User: The target is a DNA-binding protein from Vibrionaceae.

Target sequence: MSDTNLPIERKPLSELIDVKPTQISPDLDEKLTQNNQVLANKSIMEIDHQTKTPTPFFSVDSLASSIGTDRKPFRALMAEAADGEVKKINNEYLIRSDITKQFLQERSEQPRSCGERARIEATRNIVNEASKLQYERVIALLNKDQGDE

Starting binder sequence: MIYRLTIRVYDKDGEYKEVEVPFSDPVKVTVPFKDAEVTVEVKDLDGETFDVIVIQKYGGKVTKVEFKLRLGRQVLIMFDEGLPYFAVISIEEE

A model of the two together, with the target as the first chain:
């Protein structure tokens, strides 16, 4: 009598996401925790089917705080810039990283004050670091899923 | 038009469960996975972009995620930065 329980077939995450093998920072979890204290990034990404390139999303309220601007007008500005492609986690609005980066680039070219210039530049650095860390997090998941790339 | 909703949920070790559901009308799918439950609701906005609601229940906490999803795109949601469950949601034409 043969009683066979076959395990659920595992489809590798690499079928969905195609990222280059990259050296993962040895202190990634600590860096993610520190980064989230400054720019909340609720860990949501959008992945294009053809390119399989992940695009992270960042908290609009955290961005407003980092820039030093009022949250309510900023939410309205970002919703317009995103043309309705804003995501929401438990009432917190998130916006695509590329829209965020474009907005910060444009404001860095026409800052309203020296103080605003400094805050915009600091925010650009934080957004770039967050993007890098989220990318490394995806690679870490891929490494666990595959085992031997 | 008939579409296919694909839901993959992973644990922190890379073990996963996948569900594919054909739909042409709004659909709601519940995927139990270990100690978690993920419910995905899809409303057809215009056949190219869909309103998606994902509700994750884990450890006595409820997380609700809302987004628009375009054909040819996938959304990866990492619930709670401390781990351990994430989901990949996509919609394709049949």
């Amino acid at each position: 009598m043969s009683d066979t329980n076959l395990p659920i077939e595992r489809k590798p995450l690499s079928e969905l996401i195609d990222v280059k093998p990259t050296q993962i920072s040895p202190d990634l979890d600590e860096k993610l925790t520190q980064n989230n204290q400054v720019l909340a990034n609720k860990s949501i990404m959008e992945i294009d089917h053809q390119t399989k390139t992940p695009t992270p999303f960042f908290s609009v309220d955290s961005l407003a705080s980092s820039i030093g601007t009022d949250r309510k007008p900023f939410r309205a500005l970002m919703a317009e810039a995103a043309d309705g492609e804003v995501k929401k986690i438990n009432n917190e609005y998130l916006i695509r990283s590329d829209i965020t980066k474009q907005f910060l680039q444009e404001r860095s070219e026409q800052p309203r004050s020296c103080g605003e210039r400094a805050r915009i530049e600091a925010t650009r650095n934080i957004v770039n670091e967050a993007s890098k860390l989220q990318y490394e997090r995806v690679i870490a998941l891929l490494n666990k899923d595959q085992g031997d790339e | 038009m008939i579409y296919r909703l694909t839901i993959r949920v992973y644990d922190k070790d890379g073990e996963y469960k996948e569900v594919e559901v054909p739909f042409s009308d709004p659909v709601k799918v519940t995927v139990p996975f270990k100690d978690a439950e993920v419910t995905v609701e899809v409303k057809d906005l215009d056949g190219e972009t869909f309103d998606v609601i994902v509700i994750q229940k884990y450890g006595g906490k409820v997380t609700k995620v809302e987004f628009k999803l375009r054909l040819g795109r996938q959304v990866l949601i990492m619930f709670d930065e401390g781990l351990p469950y994430f989901a990949v949601i996509s919609i394709e034409e049949e």

Model: All structures and binding changes here are computed predictions, not experimental observations.

User: Will E to Q at position 81 let the binder engage the target more strongly?

Model: No, about as strongly, by prediction. Neither side chain makes a lasting target contact from this loop. Elsewhere, binder R73 loses its salt bridge to target D48, at little apparent cost. The incumbent stays.

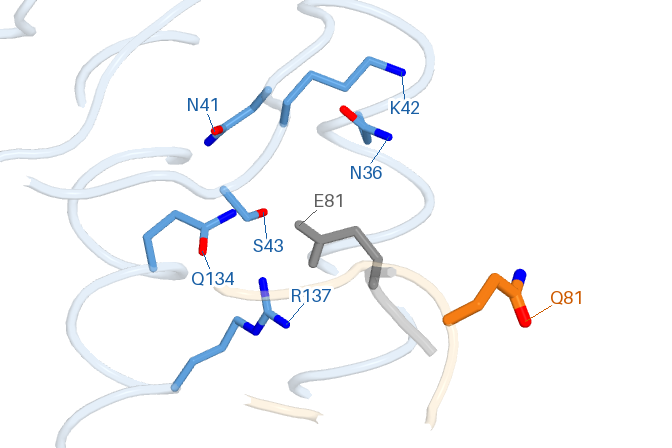
E to Q at position 81 near target N41 and R137, with the old side chain gray, the new one orange and target residues blue. These views use one predicted model apiece and draw its polar contacts as dashes; only those that persist from model to model count as bonds in the text.

User: Which direction does affinity move with R to H at position 8?

Model: Downward, in the model. On the first strand, R8 hydrogen-bonds to the backbone of target K11 and lies against K11 and L16. Histidine holds none of these contacts, probably for lack of reach, so arginine stays.

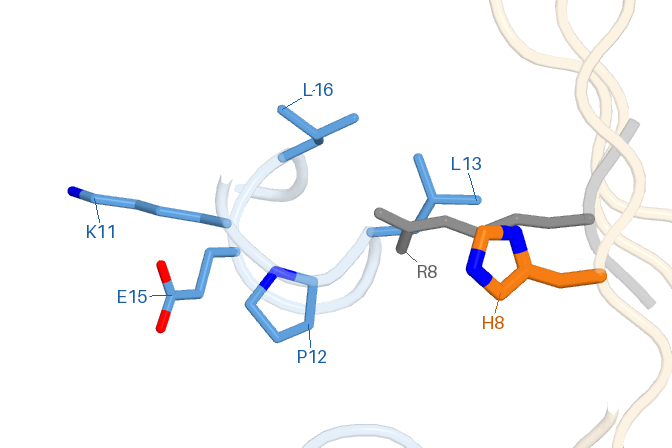
R to H at position 8, beside target K11 and L16.

User: How does a mutant with V to M at position 65 and E to Y at position 81 bind compared with the incumbent?

Model: Far more weakly, the prediction says. V65, on the sixth strand, normally rests against target I89, while E81 has no regular partner. The mutant cannot be placed reliably, so neither swap can be singled out, and both are dropped.

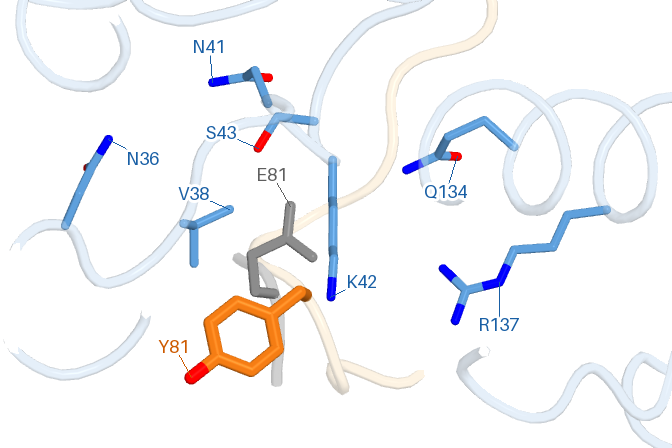
E to Y at position 81, near target N41, K42 and R137.

User: Should V to R at position 65 go into affinity maturation?

Model: No; it is predicted to undermine binding severely. The docking becomes uncertain, but a long, charged side chain plausibly makes a poor substitute for compact valine against the hydrophobic target I89.

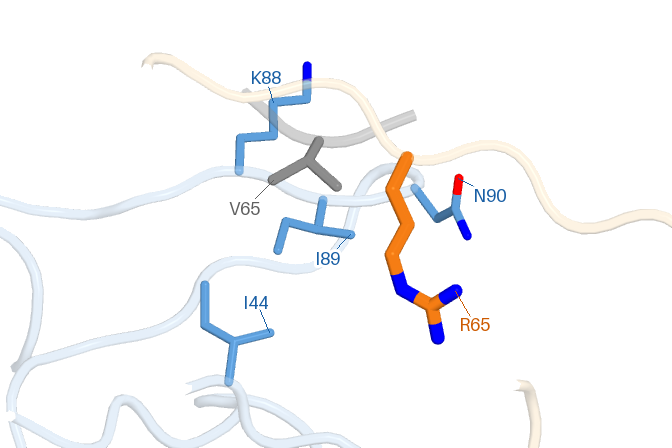
V to R at position 65, beside target I44 and I89.

User: Should I expect Y to D at position 16, with V to Q at position 65, to leave binding intact or change it?

Model: Expect a large change for the worse. Y16, on the second strand, lies along target R10 and K11 and hydrogen-bonds to the K11 backbone. The swaps remove that ring and put a polar group where valine meets target I89. Either could hurt, and no dependable arrangement emerges to explain it. Neither is kept.

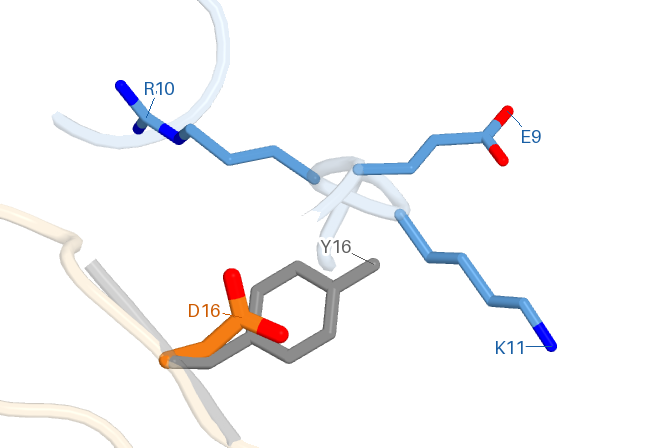
Y to D at position 16 near target R10 and K11, with the mutant laid onto the earlier design's pose.

User: Tell me plainly whether Y to I at position 10, with E to S at position 81, helps or harms.

Model: It harms predicted binding, so the incumbent stands. Y10, on the first strand, touches target L13, whereas E81 has no contact to lose. That makes the missing ring a suspect, but the swaps come together and the mutant's placement is unsure.

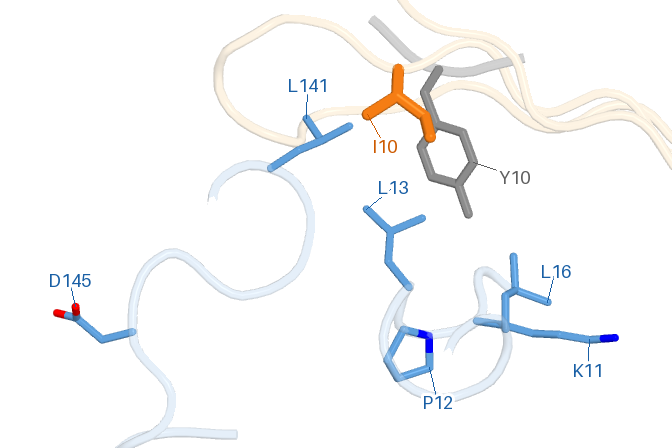
Y to I at position 10, near target L13 and L16.

User: Will M to F at position 78, with D to G at position 80, strengthen engagement?

Model: Yes, the modelled binding is stronger, and this becomes the incumbent. On the seventh strand, position 78 keeps its backbone bond and side-chain contact with target S43, trading target M45 and R137 for Q134. Loop residue D80 only grazes target R137, while G80 makes a backbone bond with target N41, perhaps through glycine's flexibility. The binder also shifts and sheds some contacts, including Y10 with target L13. Neither swap can take sole credit.

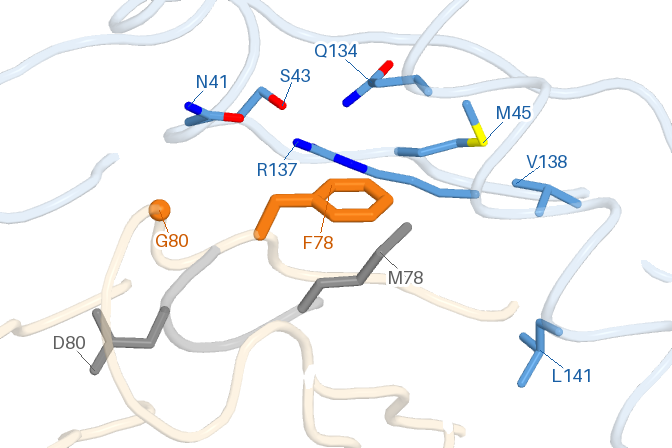
M to F at position 78 and D to G at position 80, near target N41, S43, Q134 and R137.

User: Where does affinity go with Q to H at position 74?

Model: Upward, as computed, so this swap joins the incumbent. Both seventh-strand residues pair with the backbone of target I47 and touch target H49. Histidine adds a hydrogen bond to H49 and contact with target L16. Its flat, polar ring seems to suit both neighbours, although binder I77 loses touch with target I44.

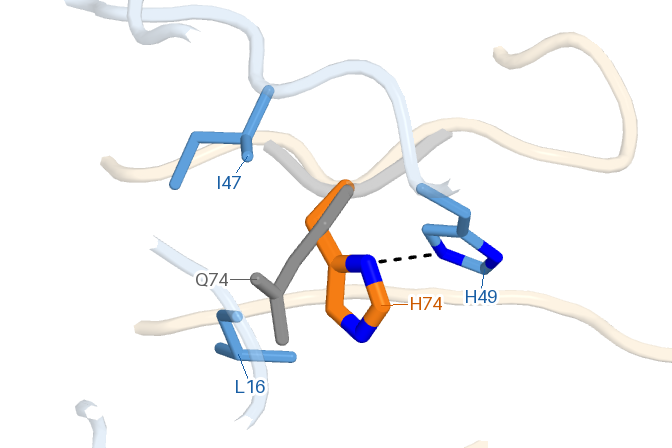
Q to H at position 74 near target L16, I47 and H49, with the old binder laid onto the new pose.

User: How does the mutant with E to R at position 66 compare with the incumbent?

Model: It is predicted to bind much more weakly and is discarded. The sixth strand keeps its backbone bond with target K88, but glutamate's side-chain contact with that lysine disappears. Putting one positive charge beside another probably adds to the cost.

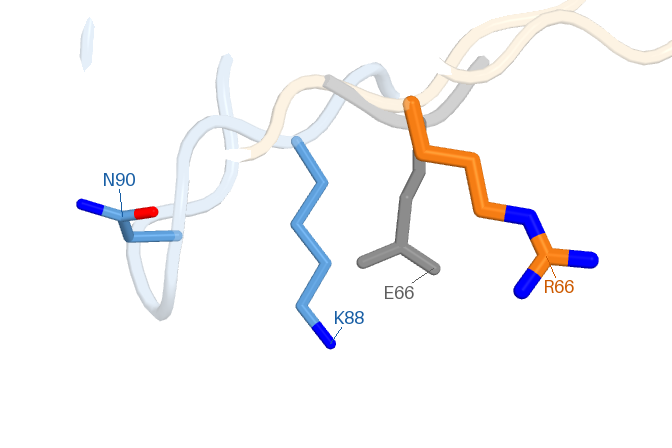
E to R at position 66, beside target K88 and N90.

User: Should E to R at position 66 go forward if paired with F to N at position 78?

Model: No; the pair badly undermines computed binding. R66 again keeps only the backbone bond with target K88. N78 replaces the ring's contacts with target S43 and R137 by hydrogen bonds to S43 and Q134. These bring no rescue, but R66 is so damaging alone that asparagine's own effect is unclear.

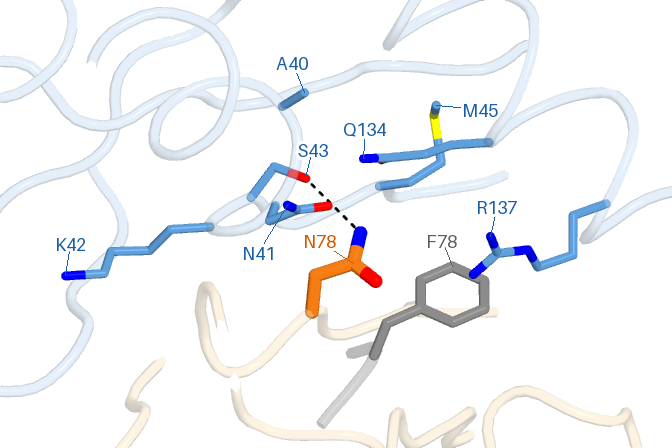
F to N at position 78, near target S43, Q134 and R137.

User: Would V to I at position 65, with E to D at position 66, leave binding intact?

Model: Expect a change for the worse, so neither is adopted. I65 keeps target I89 and also reaches I44. D66 preserves the charge and backbone bond but loses side-chain contact with target K88, as arginine does. Glutamate's length may therefore matter, though neither swap is isolated.

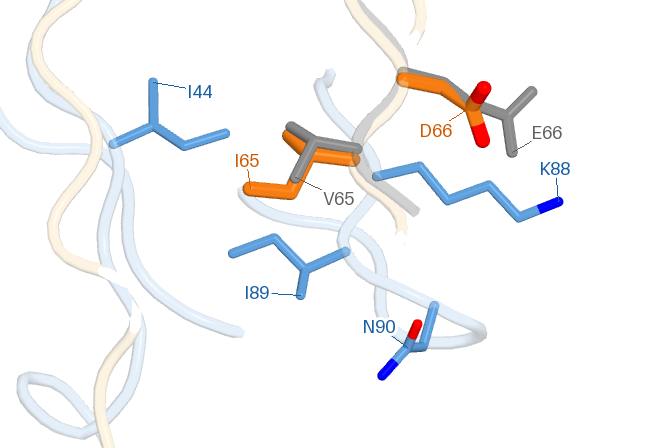
V to I at position 65 and E to D at position 66, near target I44, K88 and I89.

User: Does T to F at position 63, with S to N at position 90, help or harm?

Model: It harms greatly, by prediction, and is set aside. T63, on the sixth strand, brushes target I89 and N90, while F63 brushes only N90. On the eighth strand, serine's faint contact with target H49 vanishes. Such small differences do not explain so large a drop.

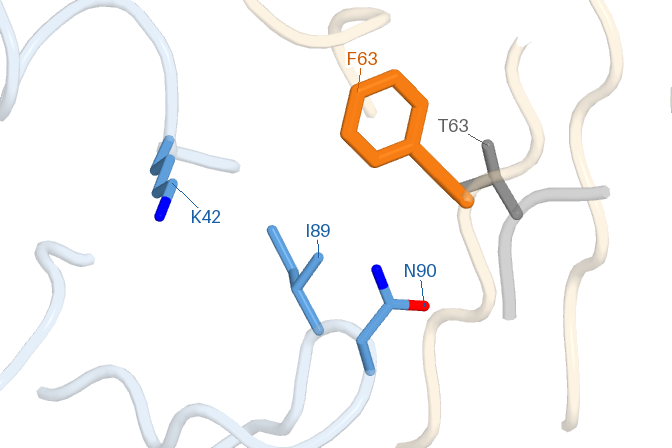
T to F at position 63, near target I89 and N90.

User: Will F to Y at position 86 make the binder hold on more strongly?

Model: No, predicted binding is about the same, and phenylalanine stays. Either ring leans from the eighth strand onto target L141, so the hydroxyl seems to add little.

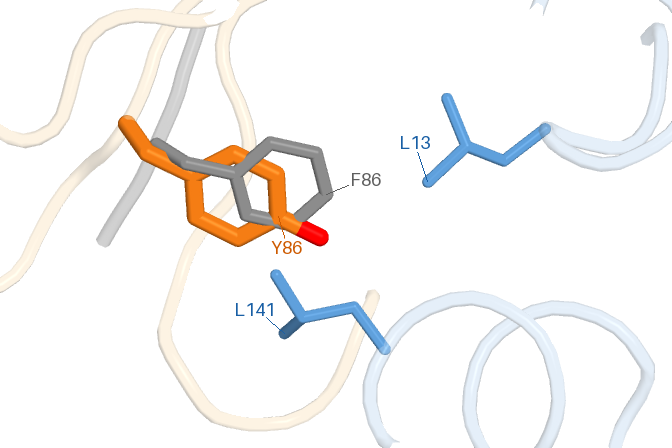
F to Y at position 86, beside target L13 and L141.

User: Which way does affinity move with Y to F at position 85?

Model: Hardly anywhere, in the model. This eighth-strand tyrosine touches target L141 and phenylalanine does not, suggesting that the contact is dispensable. The incumbent keeps Y85.

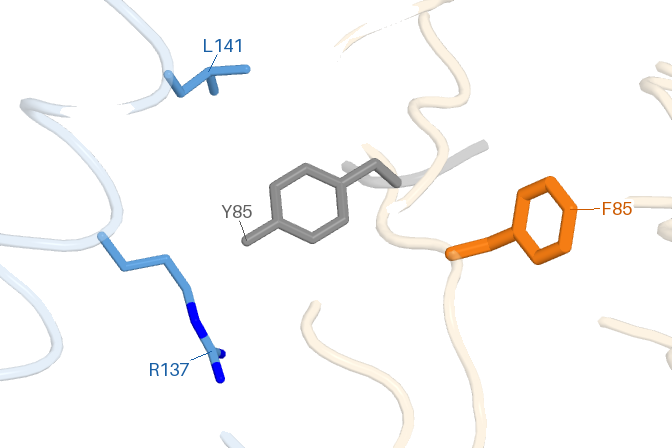
Y to F at position 85, near target R137 and L141.

User: How does G to M at position 14 compare with the incumbent?

Model: It is predicted to bind more tightly and is kept. Glycine, on the second strand, only skims target D148. Methionine reaches K144 and D145 on a target helix, and its backbone hydrogen-bonds to target R10. Binder R8 and V88 also gain contact with target L16, and Y16 with target K11. The long side chain plausibly fills a gap and steadies this region.

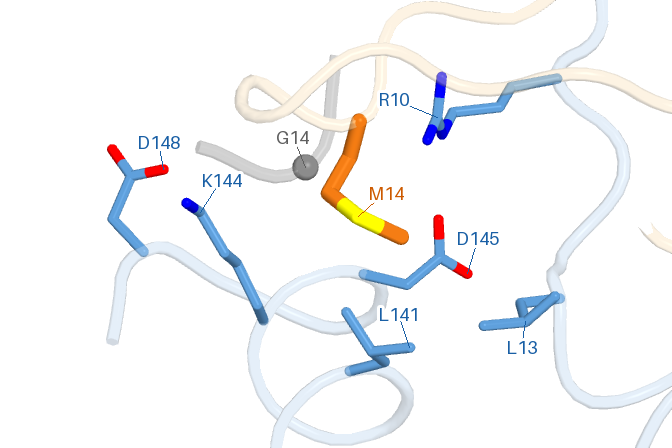
G to M at position 14, near target R10, K144 and D145.

User: Which design is best overall, and what does this target want?

Model: The best carries G to M at position 14, Q to H at 74, M to F at 78 and D to G at 80. Its predicted binding is far better than the starting design's, with a confidently modelled interface.

Final binder sequence: MIYRLTIRVYDKDMEYKEVEVPFSDPVKVTVPFKDAEVTVEVKDLDGETFDVIVIQKYGGKVTKVEFKLRLGRHVLIFFGEGLPYFAVISIEEE

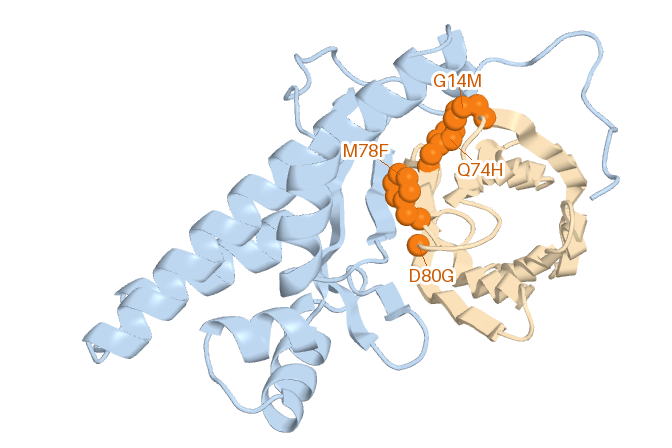
The final complex, with the target pale blue, the binder pale orange and side chains that differ from the start as orange spheres.

The predictions favor backbone pairing along two stretches: binder 64 and 66 with target N90 and K88, and binder 72 to 78 with target H49 to S43. Along these, they favor compact valine at 65 against target I89, glutamate at 66 against target K88, and histidine at 74 between target L16 and H49. Phenylalanine at 78, finally resting on target M45, R137 and L141, is supported only together with glycine at 80.

Elsewhere they favor long side chains: arginine at 8 for target K11, E15 and L16, and methionine at 14 for target K144 and D145. Either phenylalanine or tyrosine serves at 85 and 86.

They argue against arginine at 65 or 66 and histidine at 8. More tentatively, since the evidence comes from paired swaps, they discourage shortening E66, putting methionine or glutamine at 65, removing the rings at 10 and 16, or enlarging 63 and 90 together.